# Nanobody swaps against a dinitrogenase iron-molybdenum cofactor biosynthesis domain protein

The target is a dinitrogenase iron-molybdenum cofactor biosynthesis domain-containing protein from Oceanospirillales.

Target sequence: MTRDTFQFTIAFATNGGDLIDGHFGSCTQFDIYRFDSTRIEFVESRPALSVGGVEKNKVRADQLDDCQLLYVASIGGPAAAKVIRQGIHPLRDSQQTPIDQALLSLQAVVATNPPPWMAKQMGLHPRAEACA

Starting nanobody, numbered sequentially: QVQLVETGGGLVQAGGSLRLSCAASGNVSGIRLFGWFRQAPGKQRELVAAISSSGSTGYADSVKGRFTISRDNTKGSVYLQMNSLKPEDTAVYYCAALVTETPNELEAYWGRGTQVTVSS

The two are predicted to dock like this:
Amino acid sequence: MTRDTFQFTIAFATNGGDLIDGHFGSCTQFDIYRFDSTRIEFVESRPALSVGGVEKNKVRADQLDDCQLLYVASIGGPAAAKVIRQGIHPLRDSQQTPIDQALLSLQAVVATNPPPWMAKQMGLHPRAEACA
Amino acid sequence: QVQLVETGGGLVQAGGSLRLSCAASGNVSGIRLFGWFRQAPGKQRELVAAISSSGSTGYADSVKGRFTISRDNTKGSVYLQMNSLKPEDTAVYYCAALVTETPNELEAYWGRGTQVTVSS
């Protein structure tokens, strides 16, 4: 296993683009980054779609179909189940951590010795479980 | 490109203090965030403290109240004052910088690390 071939796409639920301060169901945007053991790319800010009712969580989860990781300030159980089913690993941070700090910490983990759950999630492509 | 050099590590008795310095050179105007990380043998490298370009700071719970991060905006340098040191603070300490390289590309740069050993 080499770290140079390792790449994650991560969404941050954010209201201003600087902090992990967004609730999954109500944040204003998802900021998308890609990273590996050596590089971090800002991809885009995706306005979080505001569709009421039972489809809200599905519509928001579908906006992230290219992501393996999702950082949120909070996420409800039904929404968490939906993103997990789509192969997205949710991470929670209730401290309003700066996105820059979270990215640096994540890269440090990937560059040194990623935990089994990160390595496992990399092996679980979208439509996870079915490929194992 | 940014180069980071840590100094100030060493051997210290429990309860003592050390001050780590990190000198940044190269394209320092693009640095968005400085961080101090540490890695003890057999453990993951972990964040100790971070400071943004605006001066906002964050600390790991295990060091809050004992460690203070600061930066000199004019020099592109960052410092870690470590007080009330404990044996569990023993680790290699790394300076890191998150830098804007191009409009949509960030790069993390790492120093070689400096050993801090706290004896009981």

All structures and binding changes here are computer predictions, not laboratory measurements.

## L98F

What happens when the binder's CDR3 residue Leu98 becomes phenylalanine?

Result: The mutant is expected to be a weaker binder. Leu98 rests against the target's Asp100, whereas Phe98 meets the target's Ser105 and Ala108 in a different binding pose. The ring may not fit the original space. The starting nanobody remains the working design.

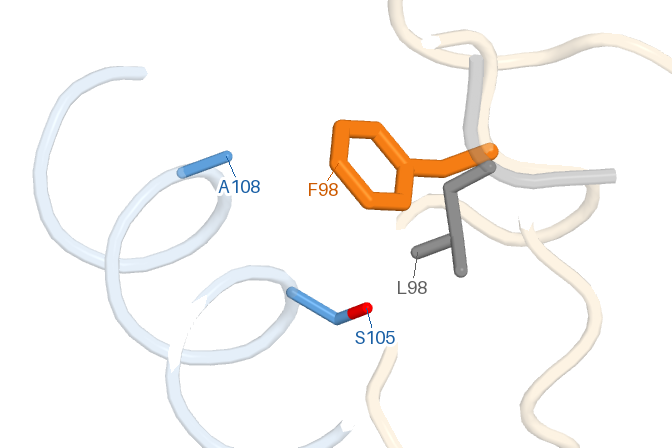
L98F near target Ser105 and Ala108, with the old binder laid onto the new pose (old side chain gray, new orange, target blue). Each close-up shows one of several predicted models, with close polar atoms joined by dashes; a bond that most other predictions lack is treated as absent in the text.

## R32K and L33D

How does CDR1 respond to lysine at 32 and aspartate at 33?

Result: The modelled interface deteriorates sharply, and both swaps are dropped. Arg32 forms a salt bridge with target Asp100, and Leu33 lies against Asp100 and Gln101, but the mutant cannot be placed reliably. An acid at 33 might repel Asp100, though the two effects cannot be separated.

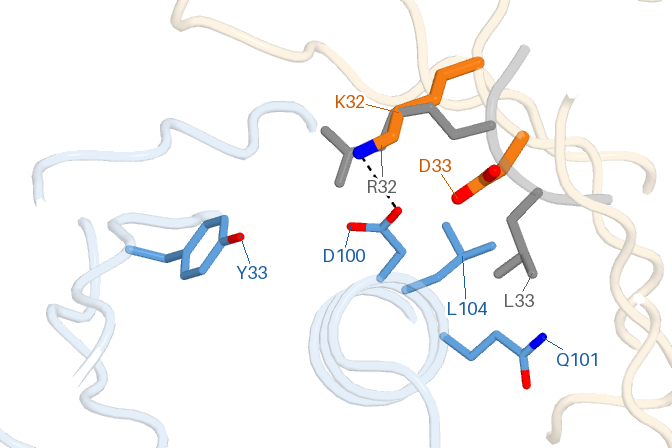
R32K and L33D with target Tyr33, Asp100, Gln101 and Leu104.

## L98H

Can histidine replace the binder's Leu98?

Result: The swap brings a large predicted loss and is discarded. Leucine's contact with target Asp100 gives way to a complex with no dependable geometry. A flat, polar ring is probably a poor substitute for a greasy aliphatic side chain here.

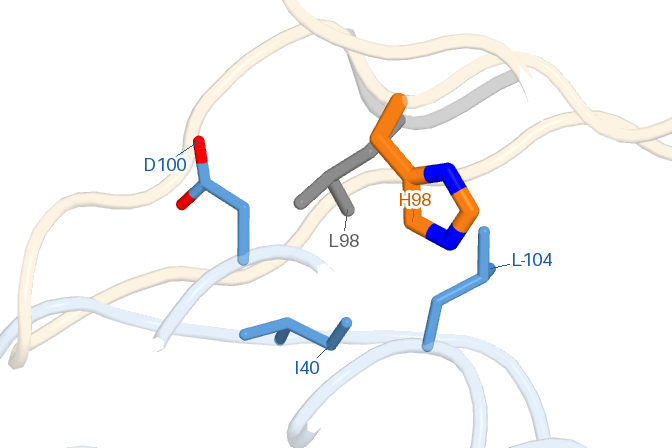
L98H laid onto the earlier design's pose, with target Ile40, Asp100 and Leu104.

## N104D

What does a negative charge do at CDR3 position 104?

Result: The modelled interaction gets weaker, so Asn104 stays. Both residues form a backbone-to-backbone hydrogen bond with Phe42 in a target strand, although the pose shifts. That preserved bond does not explain the loss, but charge repulsion from nearby target Glu41 might.

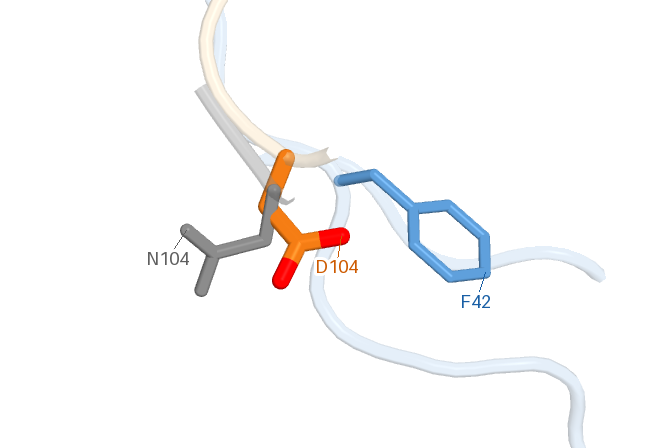
N104D beside target Phe42.

## S56R

What follows from putting arginine in place of Ser56 in CDR2?

Result: The mutant is expected to be a much stronger binder and becomes the working design. Ser56 has no consistent partner, and Arg56 only grazes the target's Pro98 in this model, too little to explain the gain. Attraction between its long, positive side chain and nearby target Asp100 may contribute.

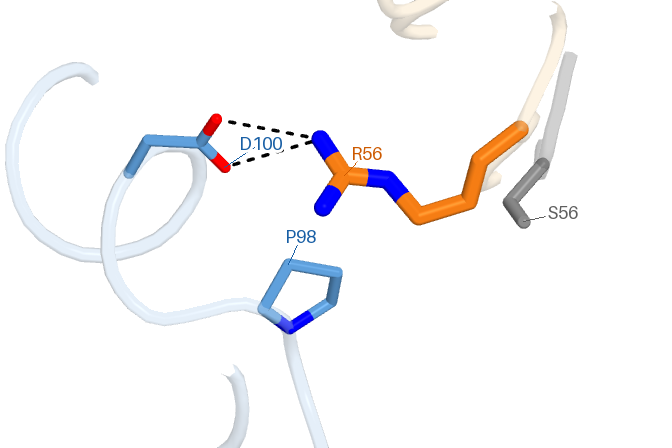
S56R with target Pro98 and Asp100.

## L106M

Does it matter whether CDR3 position 106 holds leucine or methionine?

Result: Methionine is predicted to stabilize the complex and joins the working design. Both residues lie against target Ile40 and hydrogen-bond to it through the backbone. The differences arise elsewhere: binder Arg45 reaches target Ala108, binder Asp61 hydrogen-bonds to target Gln95, and binder Leu98 meets Ile40. The flexible methionine may let this particular design settle more closely.

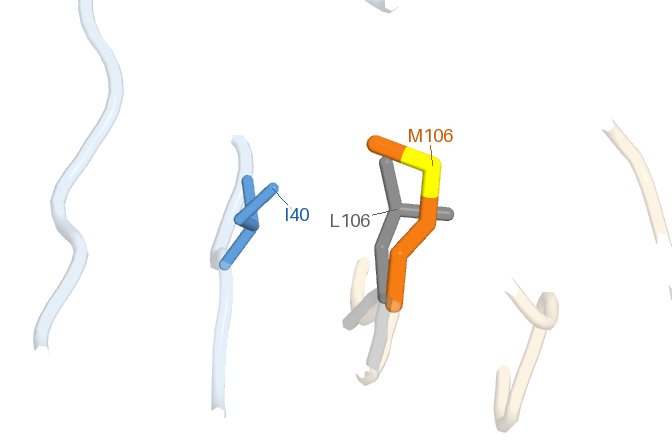
L106M beside target Ile40.

## N104R and M106L

How does CDR3 fare with arginine at 104 and leucine back at 106?

Result: The pair gives a predicted loss and is not kept. Arg104 retains the backbone pairing with target Phe42 and adds hydrogen bonds to the backbone of Phe42 and Val43. Leu106 holds target Ile40 as methionine does, but binder Asp61 loses its bond to target Gln95. Extra hydrogen bonds do not guarantee a better model.

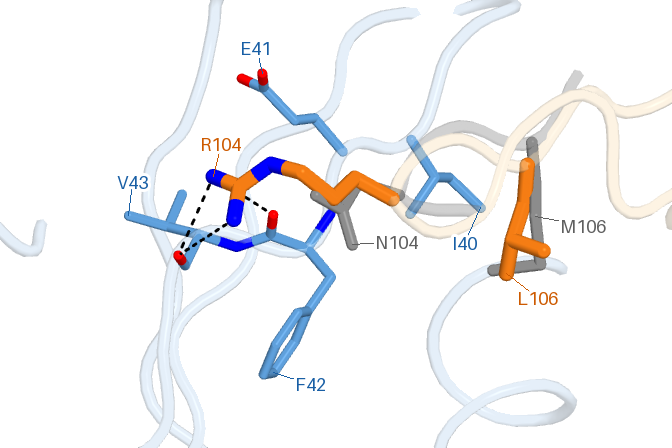
N104R and M106L along target Ile40, Glu41, Phe42 and Val43.

## L33I and G58E

What comes of isoleucine at 33 in CDR1 together with glutamate at 58 in CDR2?

Result: The modelled interaction gets much weaker, and neither swap is retained. Ile33 keeps leucine's partners, target Asp100 and Gln101. Glu58 lies against target Pro98 and Gln101, where glycine only skims Gln101.

Binder Arg32 loses its close packing with Asp100. Binder Arg56, which forms a salt bridge with Asp100 in the working design, now bonds to the backbone of target Gln96 instead. The added acid may divert that arginine, though Ile33 could also be responsible.

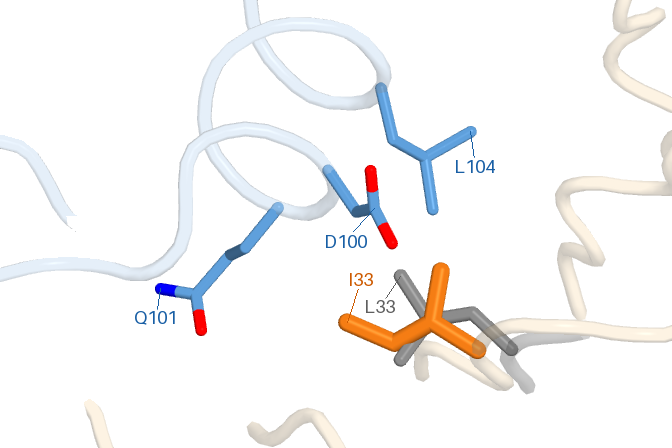
L33I with target Asp100, Gln101 and Leu104.

## E105T and A108S

What do hydroxyl-bearing side chains do at CDR3 positions 105 and 108?

Result: The modelled interface improves, and both swaps enter the working design. Glu105 only brushes target Ile40 at this stage, while Thr105 sits against target Glu41, perhaps relieving repulsion between acids. Ser108 keeps alanine's backbone pairing with target Thr38 and adds hydrogen bonds to the Thr38 backbone and to target Gln107.

Binder Ala96 also gains contact with target Leu104, while the bond from binder Asp61 to target Gln95 disappears. Either swap, or both, could account for the gain.

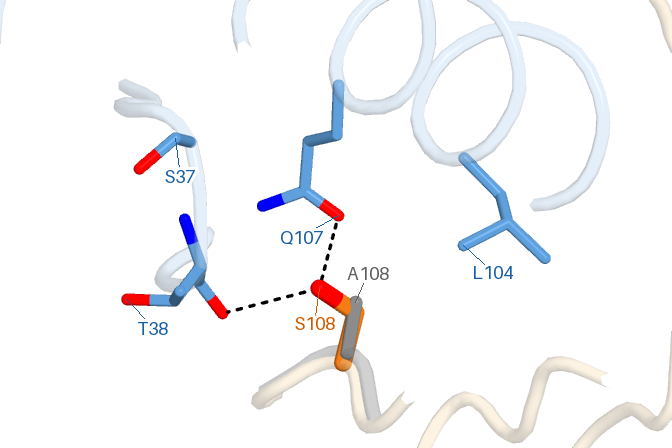
A108S with target Ser37, Thr38, Leu104 and Gln107.

## R32H and L98K

How does the binder respond to histidine at 32 and lysine at 98?

Result: The pair is predicted to destabilize the complex severely and is set aside. In the working design, Arg32 forms a salt bridge with target Asp100, and Leu98 touches both Asp100 and Ile40. The mutant has no trustworthy binding arrangement. Burying a charge beside Ile40 could be costly, but lysine is not tested alone.

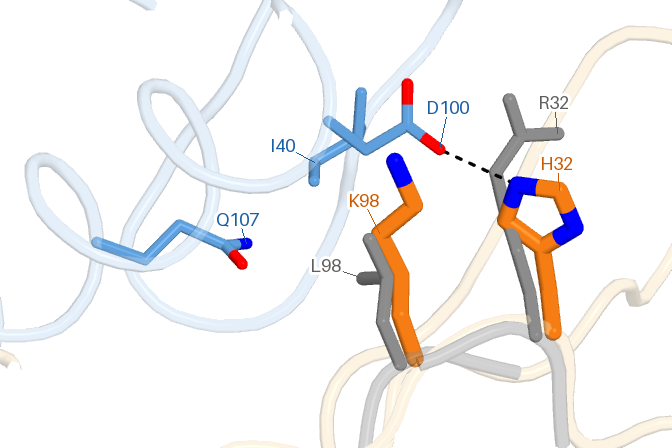
R32H and L98K with target Ile40, Asp100 and Gln107.

## L98Y

What if the binder's Leu98 becomes tyrosine?

Result: The mutant is expected to be a far weaker binder, so leucine stays. Tyr98 meets target Leu104 instead of Ile40 and Asp100. Binder Leu33 and Leu47 also gain contact with Leu104, while binder Arg32 and Leu33 both lose Asp100. As with phenylalanine, a bulky ring seems to push the interface out of register.

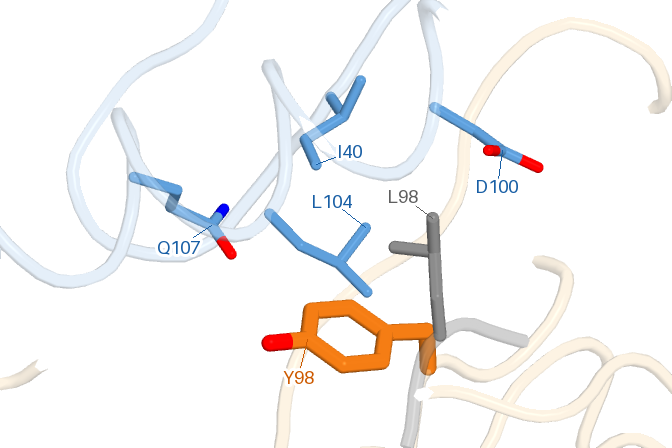
L98Y with target Ile40, Asp100, Leu104 and Gln107.

## M106L

What does restoring the binder's Leu106 do on its own?

Result: Predicted binding is essentially unchanged, and Met106 remains. The backbone bond and side-chain contact with target Ile40 persist, and binder Leu98 additionally touches target Leu104. Methionine's earlier advantage therefore seems to depend on the surrounding sequence. This also points tentatively to Arg104 as the cause of the loss with N104R and M106L.

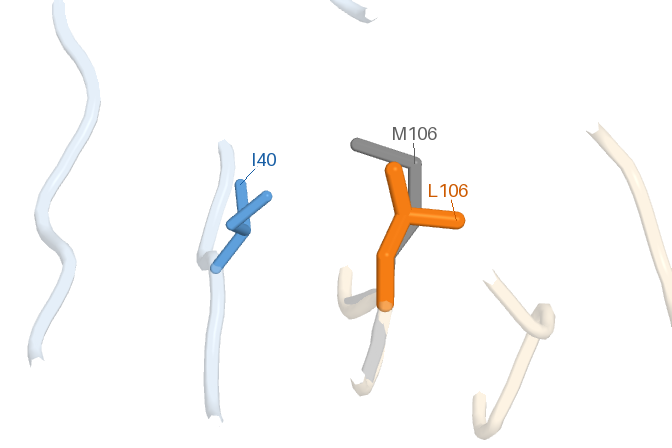
M106L beside target Ile40.

## L98I and S108G

How does CDR3 fare with isoleucine at 98 and glycine at 108?

Result: The modelled interface deteriorates greatly, and the working design stands. Ile98 keeps target Asp100 but trades Ile40 for Leu104. Gly108 preserves the backbone pairing with target Thr38, yet lacks serine's additional bonds to Thr38 and Gln107. Altered branching, the missing hydroxyl and a floppier loop could all contribute.

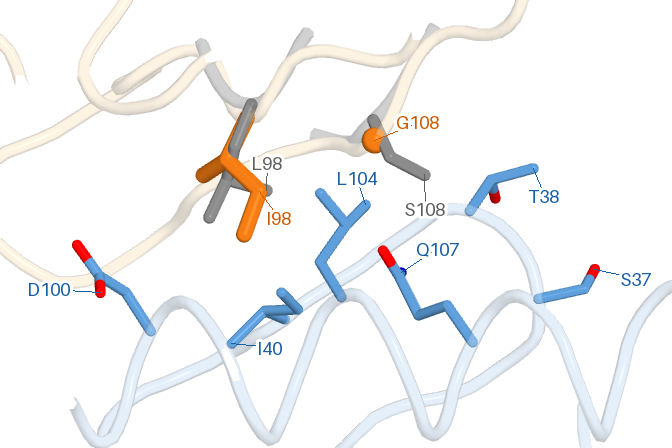
L98I and S108G with target Ser37, Thr38, Ile40, Asp100, Leu104 and Gln107.

## G58R and S108D

What happens with arginine at 58 in CDR2 and aspartate at 108 in CDR3?

Result: This mutant shows a predicted loss and is not carried forward. Arg58 reaches much further than glycine, lying against target Pro98 and Gln101 and hydrogen-bonding to the backbone of Gln95 and Gln96. Asp108 keeps the backbone pairing with target Thr38, but simple contact replaces serine's other bonds to Thr38 and Gln107. Unlike a hydroxyl, a carboxylate cannot donate a hydrogen bond, which may matter here.

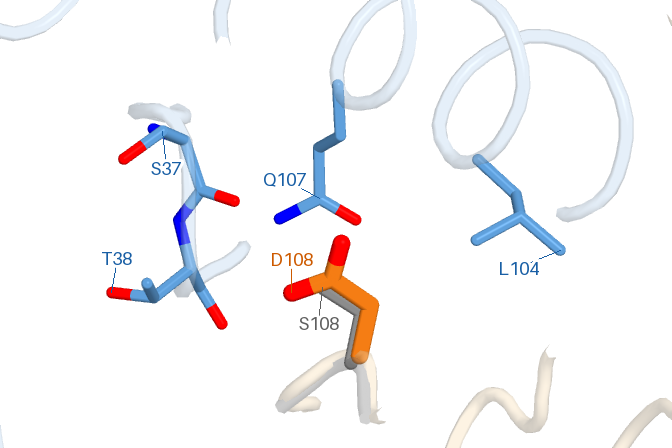
S108D in the G58R mutant, with target Ser37, Thr38, Leu104 and Gln107.

## R56M and S108D

What if the binder's Asp108 is instead combined with methionine at 56?

Result: The modelled interaction gets far weaker, and both swaps are dropped. Met56 finds no lasting partner, giving up arginine's contact with target Pro98 and its salt bridge to Asp100. Binder Arg32 also loses packing against Asp100, and Asp108 again lacks serine's extra hydrogen bonds. The steeper loss than with G58R and S108D suggests that Arg56 matters, consistent with the gain from S56R alone.

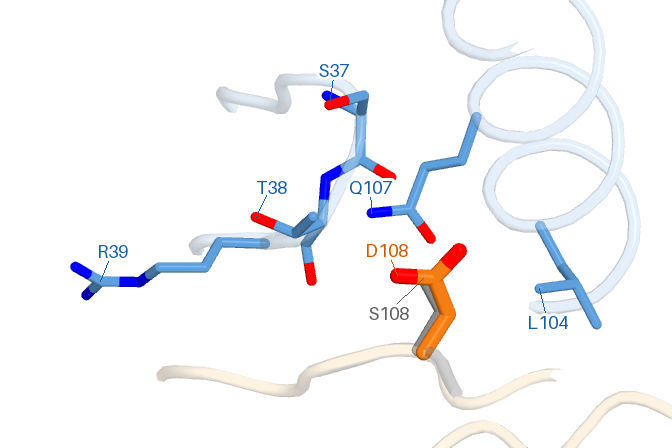
S108D in the R56M mutant, with target Ser37, Thr38, Arg39, Leu104 and Gln107.

## N104F

What does an aromatic ring do at the binder's position 104?

Result: The mutant is expected to bind about as well as the working design, which keeps Asn104. Phe104 preserves the backbone bond to target Phe42 and adds side-chain contact with it, to no clear benefit. The position appears to tolerate bulk more readily than charge.

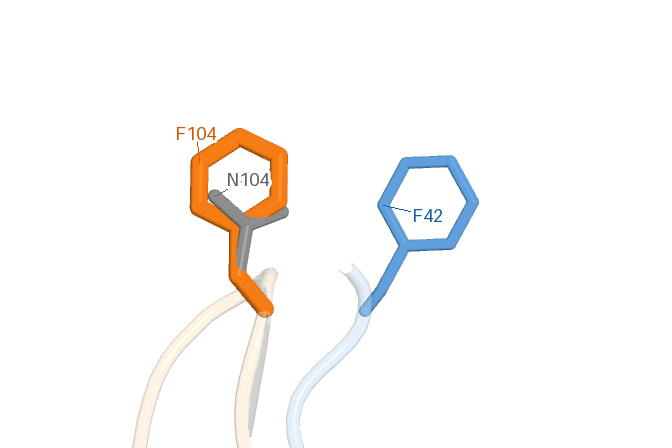
N104F beside target Phe42.

## T105S

Does the methyl group of the binder's Thr105 matter?

Result: The modelled interaction holds roughly steady, and threonine is retained. Thr105 rests against target Glu41, whereas Ser105 makes only glancing contact with Ile40 and Glu41. Close packing here seems to contribute little.

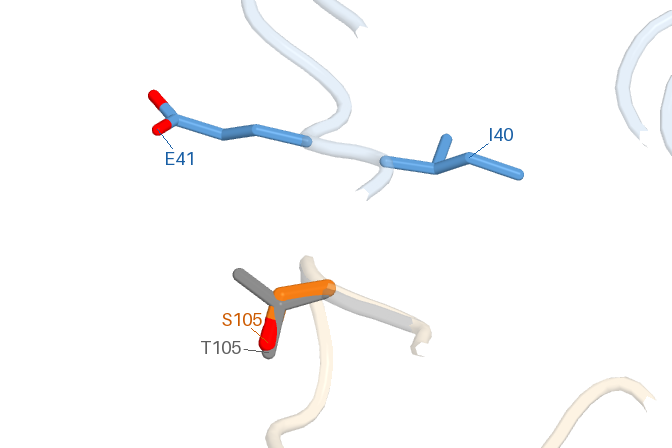
T105S with target Ile40 and Glu41.

## R32A

What happens when Arg32 in CDR1 is trimmed to alanine?

Result: There is no appreciable predicted change, and Arg32 stays. Ala32 gives up both the packing and the salt bridge with target Asp100, while binder Leu98 gains contact with target Leu104. Arg56 may satisfy Asp100 well enough alone. The earlier losses involving position 32 may thus owe more to the accompanying swaps, L33D and L98K.

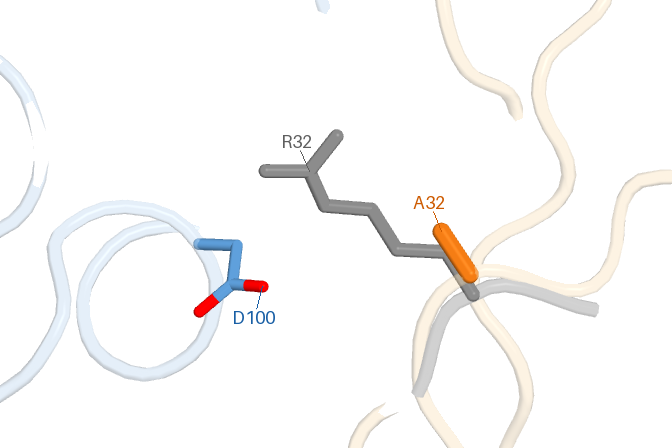
R32A beside target Asp100.

## What this target wants from a binder

The best design carries S56R, E105T, L106M and A108S. It is expected to be a much stronger binder than the starting nanobody, and its interface is modelled with confidence.

Final sequence: QVQLVETGGGLVQAGGSLRLSCAASGNVSGIRLFGWFRQAPGKQRELVAAISSSGRTGYADSVKGRFTISRDNTKGSVYLQMNSLKPEDTAVYYCAALVTETPNTMESYWGRGTQVTVSS

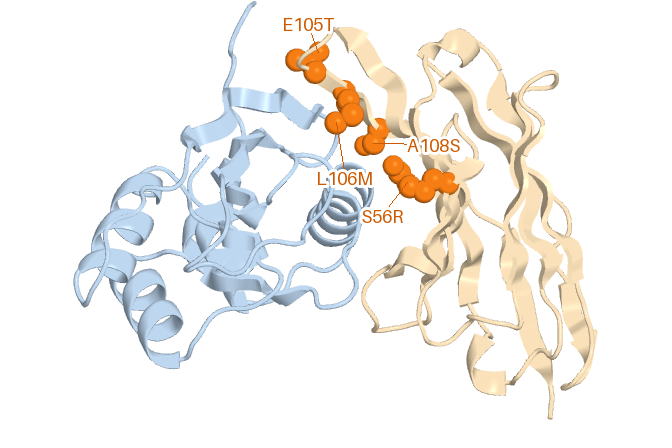
The final complex, with the target pale blue, the binder pale orange and side chains that differ from the start as orange spheres.

The predictions favor a CDR3 that pairs backbone to backbone with the target's strand and adjoining loop, joining binder positions 104, 106 and 108 to target Phe42, Ile40 and Thr38. Along this stretch they favor an uncharged residue at 104, threonine or serine at 105, and methionine or leucine at 106. Serine at 108 can also reach target Gln107, although its benefit is never isolated.

On the target's helix, binder Leu33, Phe37, Leu47, Ala50, Ala96 and Trp110 provide a largely nonpolar surface for the stretch from Asp100 to Ala108. Of these, only Leu33 is varied, and never alone. Arginine at binder position 56, beside target Pro98 and Asp100, gives the largest predicted gain, whereas Arg32 appears dispensable once it is present.

Above all, the predictions favor keeping leucine at binder position 98, between target Ile40 and Asp100, since every mutant that replaces it fares worse. They argue against rings there and against charge at binder position 104. More tentatively, because these come only in pairs, they disfavor an acid at 33, large charged residues at 58, and glycine or aspartate at 108.